# Mutations in a nanobody against an ANR family transcriptional regulator

Target, an ANR family transcriptional regulator: MAFENHDSPLYFRVAREAAQIEREGDYRRAAKVWVKACRLSRNTKNQAWSENRSDFCIAQIAREKFKEGVSHALTT

Starting nanobody, numbered sequentially along the chain: EVQLVESGGGVVQPGRSLRLSCAASGFLFSLMNMHWVRQAPGKGLEWIGNIRDDGSTNYNPSLKSLVTISRDDSTNTLYLQMNSLRAEDTAIYYCARSMDEDPVPDMSKFTSWGKGTLVTVSS

In silico complex, binder last:
Amino acid sequence: MAFENHDSPLYFRVAREAAQIEREGDYRRAAKVWVKACRLSRNTKNQAWSENRSDFCIAQIAREKFKEGVSHALTT
Amino acid sequence: EVQLVESGGGVVQPGRSLRLSCAASGFLFSLMNMHWVRQAPGKGLEWIGNIRDDGSTNYNPSLKSLVTISRDDSTNTLYLQMNSLRAEDTAIYYCARSMDEDPVPDMSKFTSWGKGTLVTVSS
Repeated sequence: MAFENHDSPLYFRVAREAAQIEREGDYRRAAKVWVKACRLSRNTKNQAWSENRSDFCIAQIAREKFKEGVSHALTT
Repeated sequence: EVQLVESGGGVVQPGRSLRLSCAASGFLFSLMNMHWVRQAPGKGLEWIGNIRDDGSTNYNPSLKSLVTISRDDSTNTLYLQMNSLRAEDTAIYYCARSMDEDPVPDMSKFTSWGKGTLVTVSS
């Protein structure tokens, strides 16, 4: 119970899947899988971690959209 | 950055209706459970109700007949419709998000809160 690595086996599998999708740069899908992981967690620290990763993925989409817009403006 | 911004508060006459809005940004609004909470002057927080990602709602039994919660995922907006307002409904109204699926809400687990909008019901 007090052990922060203590959570459901399904949580860890889904969190690894979300992390892999995130490493692939598919941030919208990763954000969705991080929400799923959060809902499977029994541990408030893992819930907070997974929610924060989902929010990070959404923010990363916005950052990439901004960088694409600046690059296009500079080349036209 | 996660943001929740309530609007639509103000002074209303007793017996009137009021619709509050909560504009959300910086997260997957369509996948989150969203809540309304109020705090009357000098009182604790009172949970009003929630709406889940599937559109299903749960309400505080004492308020169920007076309120309706809805969402518009295309505009990332949460709504609270309040009817037949009374002086006891004077409060700051907050929206909040939660990923917690528990049927009995634990407001200490709500991870993001708006700043609130004041509703004053003046007789």

All structures and outcomes described here were predicted by computation, and none was measured.

## Methionine in place of Phe27

The first variant put methionine in place of Phe27 in the nanobody's CDR1, and predicted affinity was much higher than for the starting design. Both side chains only grazed the target's Asp55 and Ile58, so direct contacts did not explain the gain.

The new contacts appeared elsewhere: the nanobody's Met32 settled against target Val35, and its Met99 gained a backbone hydrogen bond to target Arg39. Exchanging a rigid ring for a slimmer, flexible chain may have let the loops sit better on the target's helices. This variant became the working design.

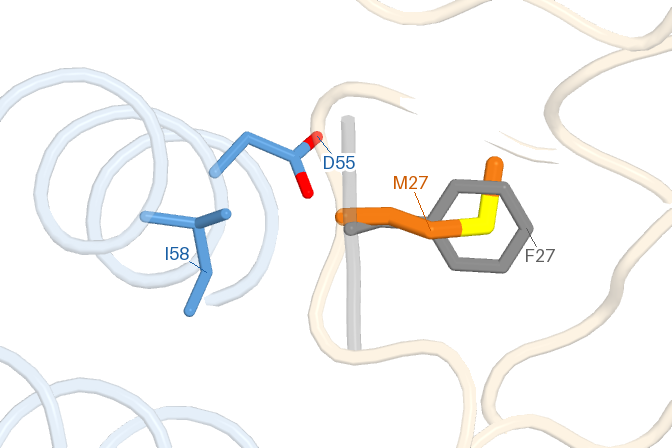
Methionine (orange) in place of Phe27 (gray), with the target's Asp55 and Ile58 in blue. These views use one predicted model apiece and draw its polar contacts as dashes; a bond that most other predictions lack is treated as absent in the text.

## Leucine in place of Arg97

Leucine in place of Arg97, in CDR3, was expected to hurt badly. In the working design, the arginine lay against target Glu51 and formed salt bridges with both Glu51 and Asp55. Leucine is shorter and has no charge to offer these acidic residues, which probably explains why the variant could not be placed reliably on the target. Arg97 was kept.

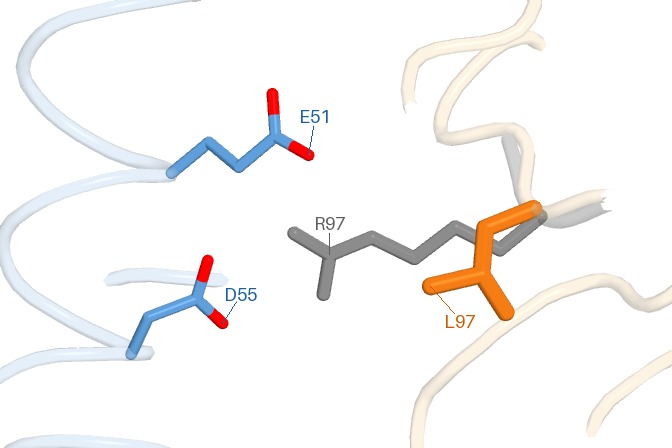
Leucine in place of Arg97, overlaid on the working design's pose beside target Glu51 and Asp55.

## Asparagine in place of Leu28

With asparagine in place of Leu28 in CDR1, predicted affinity was far lower. The leucine had rested on the target's Ala31, Lys32 and Ile58, where two nonpolar side chains and the carbon stem of a lysine can offer a greasy surface. The variant gave no trustworthy binding geometry, plausibly because a polar amide is a poor match for that surface, and it was dropped.

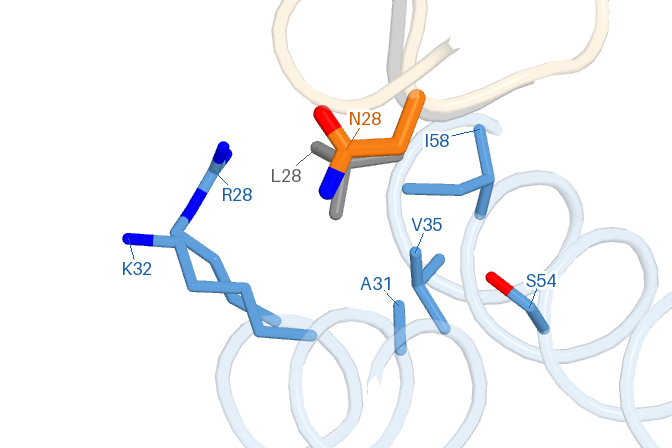
Asparagine in place of Leu28, among target Arg28, Ala31, Lys32, Val35, Ser54 and Ile58.

## Glycine in place of Met99

Predicted affinity fell sharply with glycine in place of Met99 in CDR3. Methionine had stretched across the target's Val35, Cys38 and Glu51 and made a backbone hydrogen bond to Arg39. With glycine, the modelled complex was too uncertain to interpret. Removing the side chain presumably emptied a central part of the interface and may also have loosened the loop. The working design was unchanged.

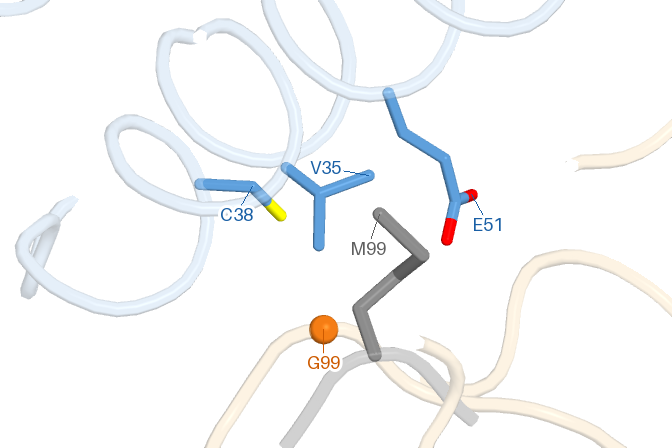
Glycine in place of Met99, with target Val35, Cys38 and Glu51.

## Alanine in place of Arg97

Alanine in place of the nanobody's Arg97 gave much lower predicted affinity. A methyl group cannot replace arginine's salt bridges to target Glu51 and Asp55, and no dependable bound structure emerged. Since both a small and a larger nonpolar residue had fared poorly here, the likely cause was the loss of arginine's charge and reach. The mutation was discarded.

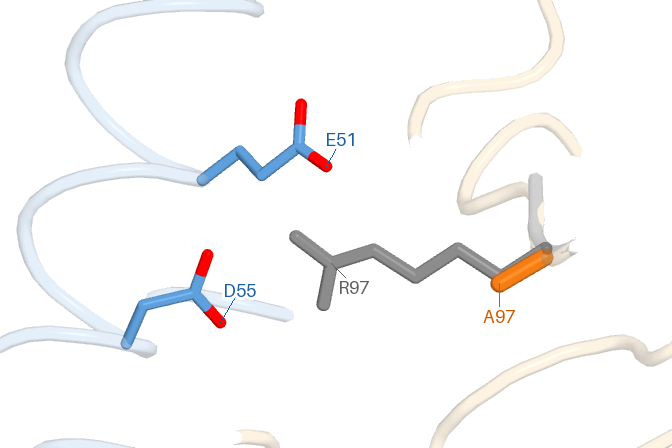
Alanine in place of Arg97, superimposed on the working design's pose near target Glu51 and Asp55.

## Phenylalanine in place of Leu31

In CDR1, phenylalanine in place of Leu31 was expected to hurt considerably. Like leucine, it sat against the target's Lys32 and Val35 and made a backbone hydrogen bond to Arg39, so the contacts did not account for the loss. The broad, flat ring may have fitted the same space less comfortably. Leu31 stayed.

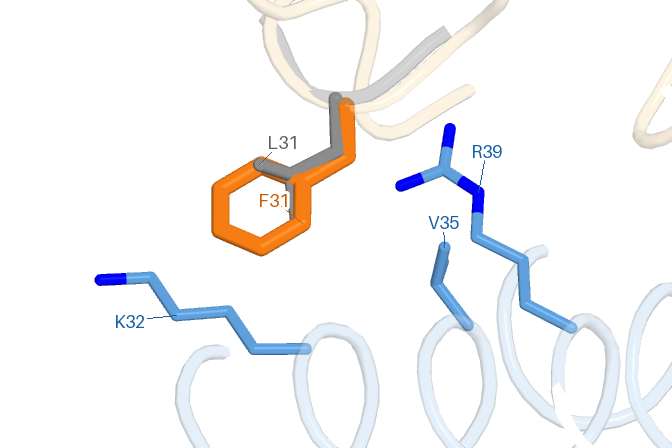
Phenylalanine in place of Leu31, next to target Lys32, Val35 and Arg39.

## Phenylalanine in place of Met99

Phenylalanine in place of Met99 in CDR3 was expected to help. It preserved methionine's contacts with target Val35, Cys38 and Glu51, along with the backbone hydrogen bond to Arg39, and it also reached Ser54.

There was a cost around target Glu51, which lost its packing and salt bridge with the nanobody's Arg97 and its hydrogen bond with the nanobody's Thr111. The ring's wider coverage apparently outweighed those losses, and Arg97 still paired with target Asp55. This variant, carrying Met27 and Phe99, became the working design.

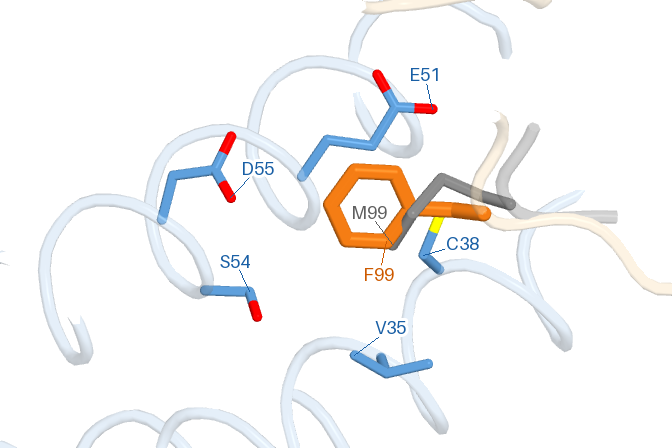
Phenylalanine in place of Met99, with target Val35, Cys38, Glu51, Ser54 and Asp55.

## Threonine in place of Gly26

Threonine in place of Gly26 in CDR1 left predicted affinity far below that of the new working design. Glycine had only brushed the target's Asp55 and Ile58, yet the variant had no reliable placement. Glycine permits backbone angles that are difficult for a branched residue, so a change in loop shape or a lack of room could have been responsible. Gly26 was retained.

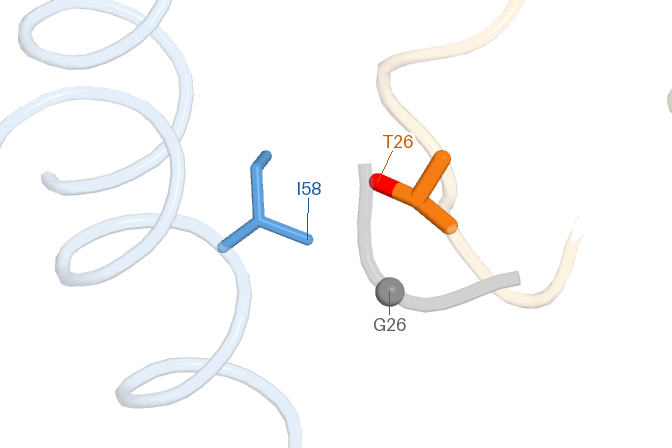
Threonine in place of Gly26, overlaid on the working design's pose near target Ile58.

## Histidine in place of Phe99

Predicted affinity was lower with histidine in place of Phe99 in CDR3. The smaller, more polar ring still met target Val35, Cys38 and Glu51 and added a hydrogen bond to Glu51, but it lost the Ser54 contact and the backbone hydrogen bond to Arg39.

Elsewhere on the nanobody, Arg97 and Thr111 recovered their bonds to target Glu51, while Glu101 stopped packing against target Arg39. The added polar contacts seemingly did not repay what was lost, and Phe99 remained.

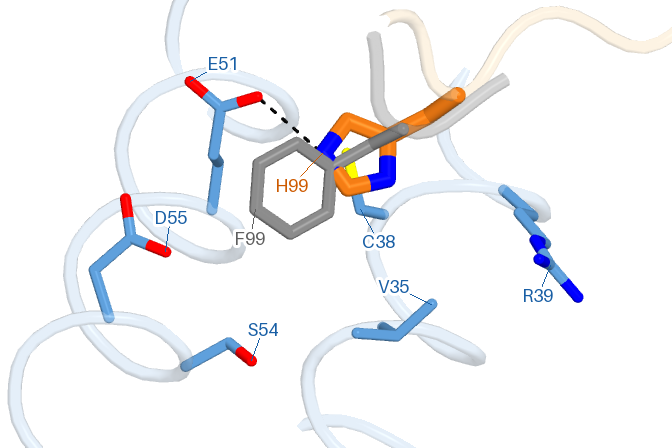
Histidine in place of Phe99, among target Val35, Cys38, Arg39, Glu51, Ser54 and Asp55.

## Arginine in place of Phe99

Arginine in place of the nanobody's Phe99 left predicted affinity about the same. Its long chain lay along target Cys38, Gln47, Ala48 and Glu51 and formed a salt bridge with Glu51, giving up Val35, Ser54 and the backbone hydrogen bond to Arg39.

As with histidine, the nanobody's Arg97 and Thr111 re-engaged target Glu51, and its Glu101 no longer rested on target Arg39. Charge pairing and a different patch of contact appeared to make up for the missing ring. With no clear gain, the working design kept phenylalanine.

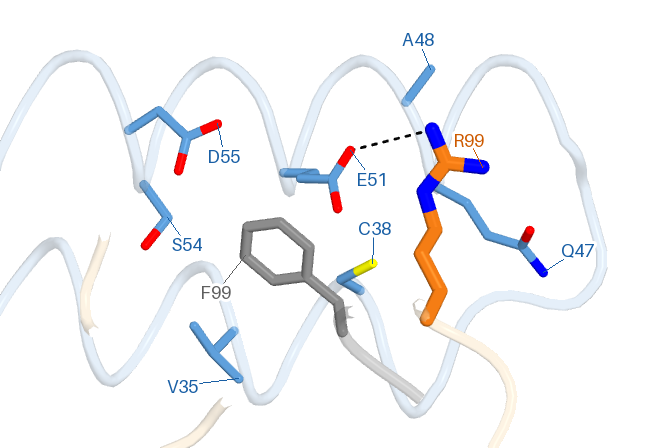
Arginine in place of Phe99, with target Val35, Cys38, Gln47, Ala48, Glu51, Ser54 and Asp55.

## Serine in place of Gly26

Serine in place of Gly26 in CDR1 was expected to hurt severely. Glycine's faint contacts with target Asp55 and Ile58 offered little explanation, and the variant's position on the target was uncertain. Serine is small and unbranched, so threonine's branching was unlikely to have been the whole problem. The loop may need glycine's backbone freedom or its lack of a side chain, and the mutation was not kept.

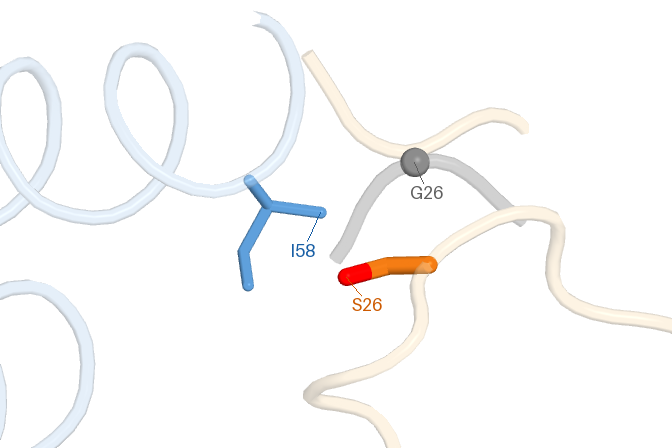
Serine in place of Gly26, superimposed on the working design's pose beside target Ile58.

## Tyrosine in place of Phe99

With tyrosine in place of Phe99 in CDR3, predicted affinity was much lower. The ring still touched target Val35, Cys38 and Glu51, but the Ser54 contact and the backbone hydrogen bond to Arg39 were gone. The nanobody's Arg97 and Thr111 regained their bonds to target Glu51, and its Glu101 lost its packing against target Arg39.

Tyrosine differs only by a hydroxyl, which may have displaced the ring. Unlike histidine and arginine, it made no polar bond of its own to Glu51 in compensation. Phe99 was kept.

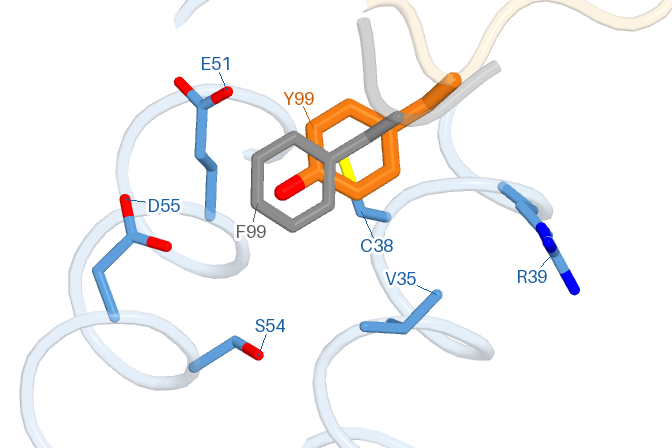
Tyrosine in place of Phe99, beside target Val35, Cys38, Arg39, Glu51, Ser54 and Asp55.

## Tryptophan in place of Leu28

Tryptophan in place of Leu28 in CDR1 lowered predicted affinity substantially. It kept leucine's contacts with the target's Ala31, Lys32 and Ile58 and added one with the target's Arg28, so lost contacts were not the explanation. The bulky indole may have been too large to sit well on this patch, even though it touched more of it. The variant was set aside.

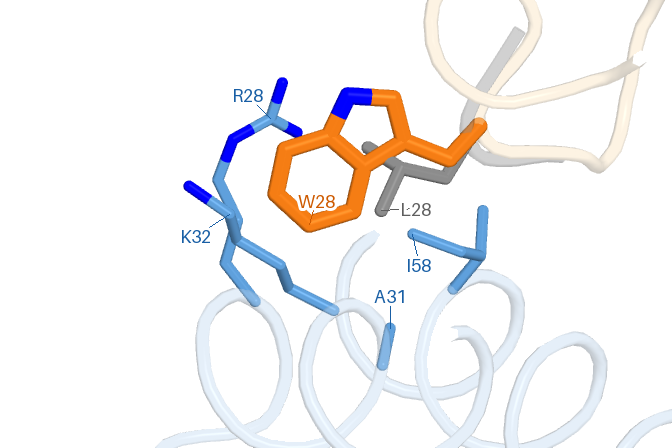
Tryptophan in place of Leu28, with target Arg28, Ala31, Lys32 and Ile58.

## Histidine in place of Leu28

The variant with histidine in place of the nanobody's Leu28 had far lower predicted affinity. Whereas leucine had nestled against target Ala31, Lys32 and Ile58, histidine yielded no convincing complex. Together with the asparagine result, this suggested that the patch tolerates polar side chains poorly. Leucine stayed.

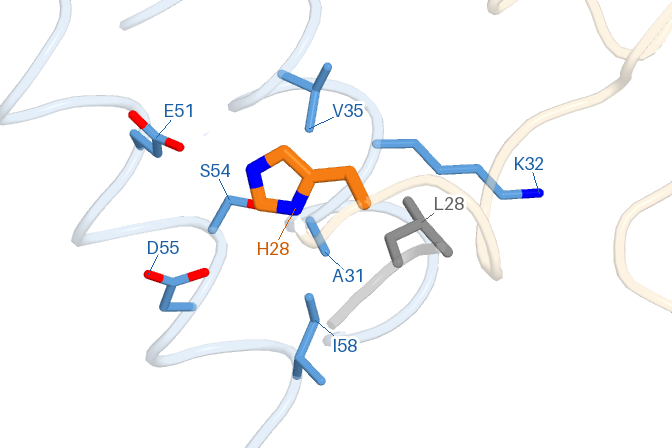
Histidine in place of Leu28, among target Ala31, Lys32, Val35, Glu51, Ser54, Asp55 and Ile58.

## Lysine in place of Leu31

Lysine in place of Leu31 in CDR1 was expected to hurt greatly. Leucine had covered target Lys32 and Val35 and made a backbone hydrogen bond to Arg39, while the variant's binding mode could not be established. A positive charge was probably unwelcome so close to two basic target residues, and lysine would be a poorer partner for the valine. The mutation was not carried forward.

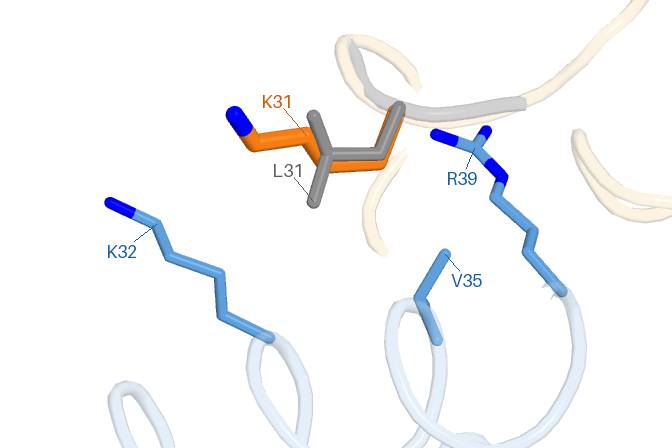
Lysine in place of Leu31, overlaid on the working design's pose with target Lys32, Val35 and Arg39.

## Valine in place of Leu28

Predicted affinity was essentially unchanged with valine in place of Leu28 in CDR1. Valine met the same target residues as leucine: Ala31, Lys32 and Ile58. Set beside asparagine, histidine and tryptophan, it pointed to a preference for a compact aliphatic side chain, with some latitude in length. The working design retained leucine.

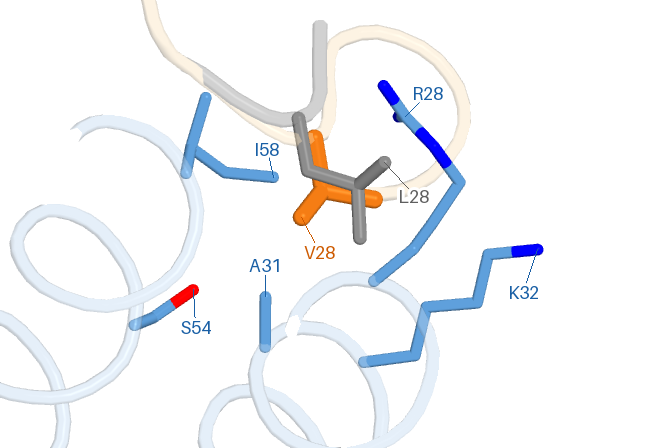
Valine in place of Leu28, near target Arg28, Ala31, Lys32, Ser54 and Ile58.

## Tyrosine in place of Met27

Tyrosine in place of Met27 in CDR1 brought a large drop in predicted affinity. Like methionine, it only skimmed target Asp55 and Ile58, but contacts shifted in CDR3. The nanobody's Phe99 lost target Ser54 and its backbone hydrogen bond to Arg39, and Glu101 lost its packing against that arginine. Target Glu51 gained a salt bridge with the nanobody's Arg97, plus a hydrogen bond and packing with Thr111.

Both aromatic residues seen at position 27 did much worse than methionine, suggesting that a ring there alters how the loops sit on the target. Met27 was kept.

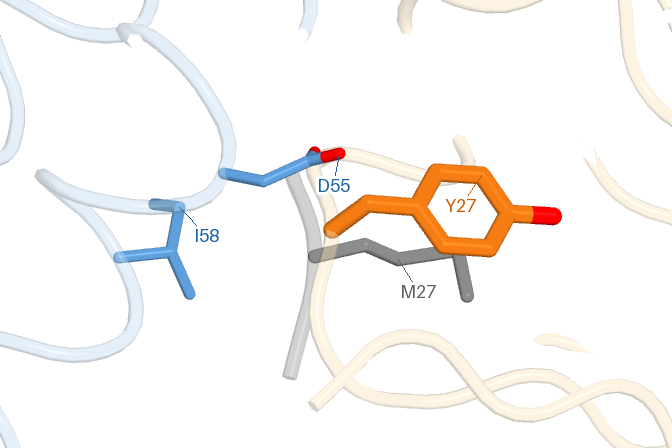
Tyrosine in place of Met27, with target Asp55 and Ile58.

## The final design

The best design carried methionine in place of Phe27 and phenylalanine in place of Met99. Its predicted affinity was much higher than that of the starting nanobody, and its interface was modelled with confidence.

Final sequence: EVQLVESGGGVVQPGRSLRLSCAASGMLFSLMNMHWVRQAPGKGLEWIGNIRDDGSTNYNPSLKSLVTISRDDSTNTLYLQMNSLRAEDTAIYYCARSFDEDPVPDMSKFTSWGKGTLVTVSS

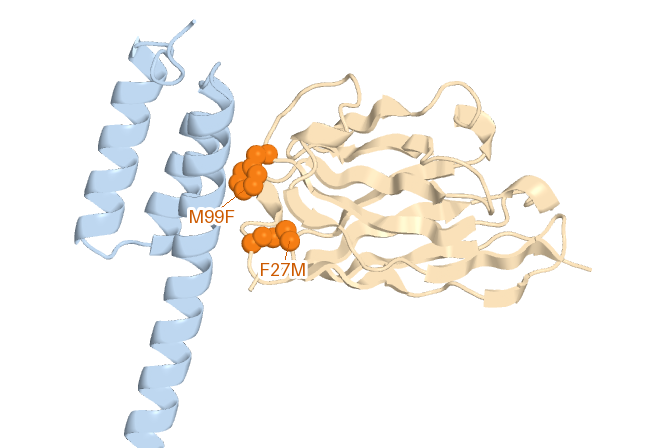
The whole final complex, with the target in pale blue, the nanobody in pale orange and its Met27 and Phe99 side chains as orange spheres.

## What this target wants from a binder

The predictions favored closely fitting nonpolar side chains against the target's helices. Nanobody position 28 suited leucine or valine against target Ala31, Lys32 and Ile58, and position 31 suited leucine against target Lys32 and Val35. At position 99, phenylalanine spanned target Val35, Cys38, Glu51 and Ser54, while arginine did about as well with a salt bridge to Glu51.

Complementary charges accompanied this packing. The nanobody's Arg97, paired with target Asp55, was strongly favored over leucine and alanine. Its Asp53 and Glu101 formed salt bridges with target Arg39, though neither was tested by mutation. Glycine at nanobody position 26 and methionine at 27 were preferred despite scant contact, probably for their effect on loop shape.

On the nanobody, the predictions argued against adding a side chain at 26, an aromatic ring at 27, polar or very bulky residues at 28, phenylalanine or lysine at 31, removing the charge at 97, and glycine, tyrosine or, less strongly, histidine at 99.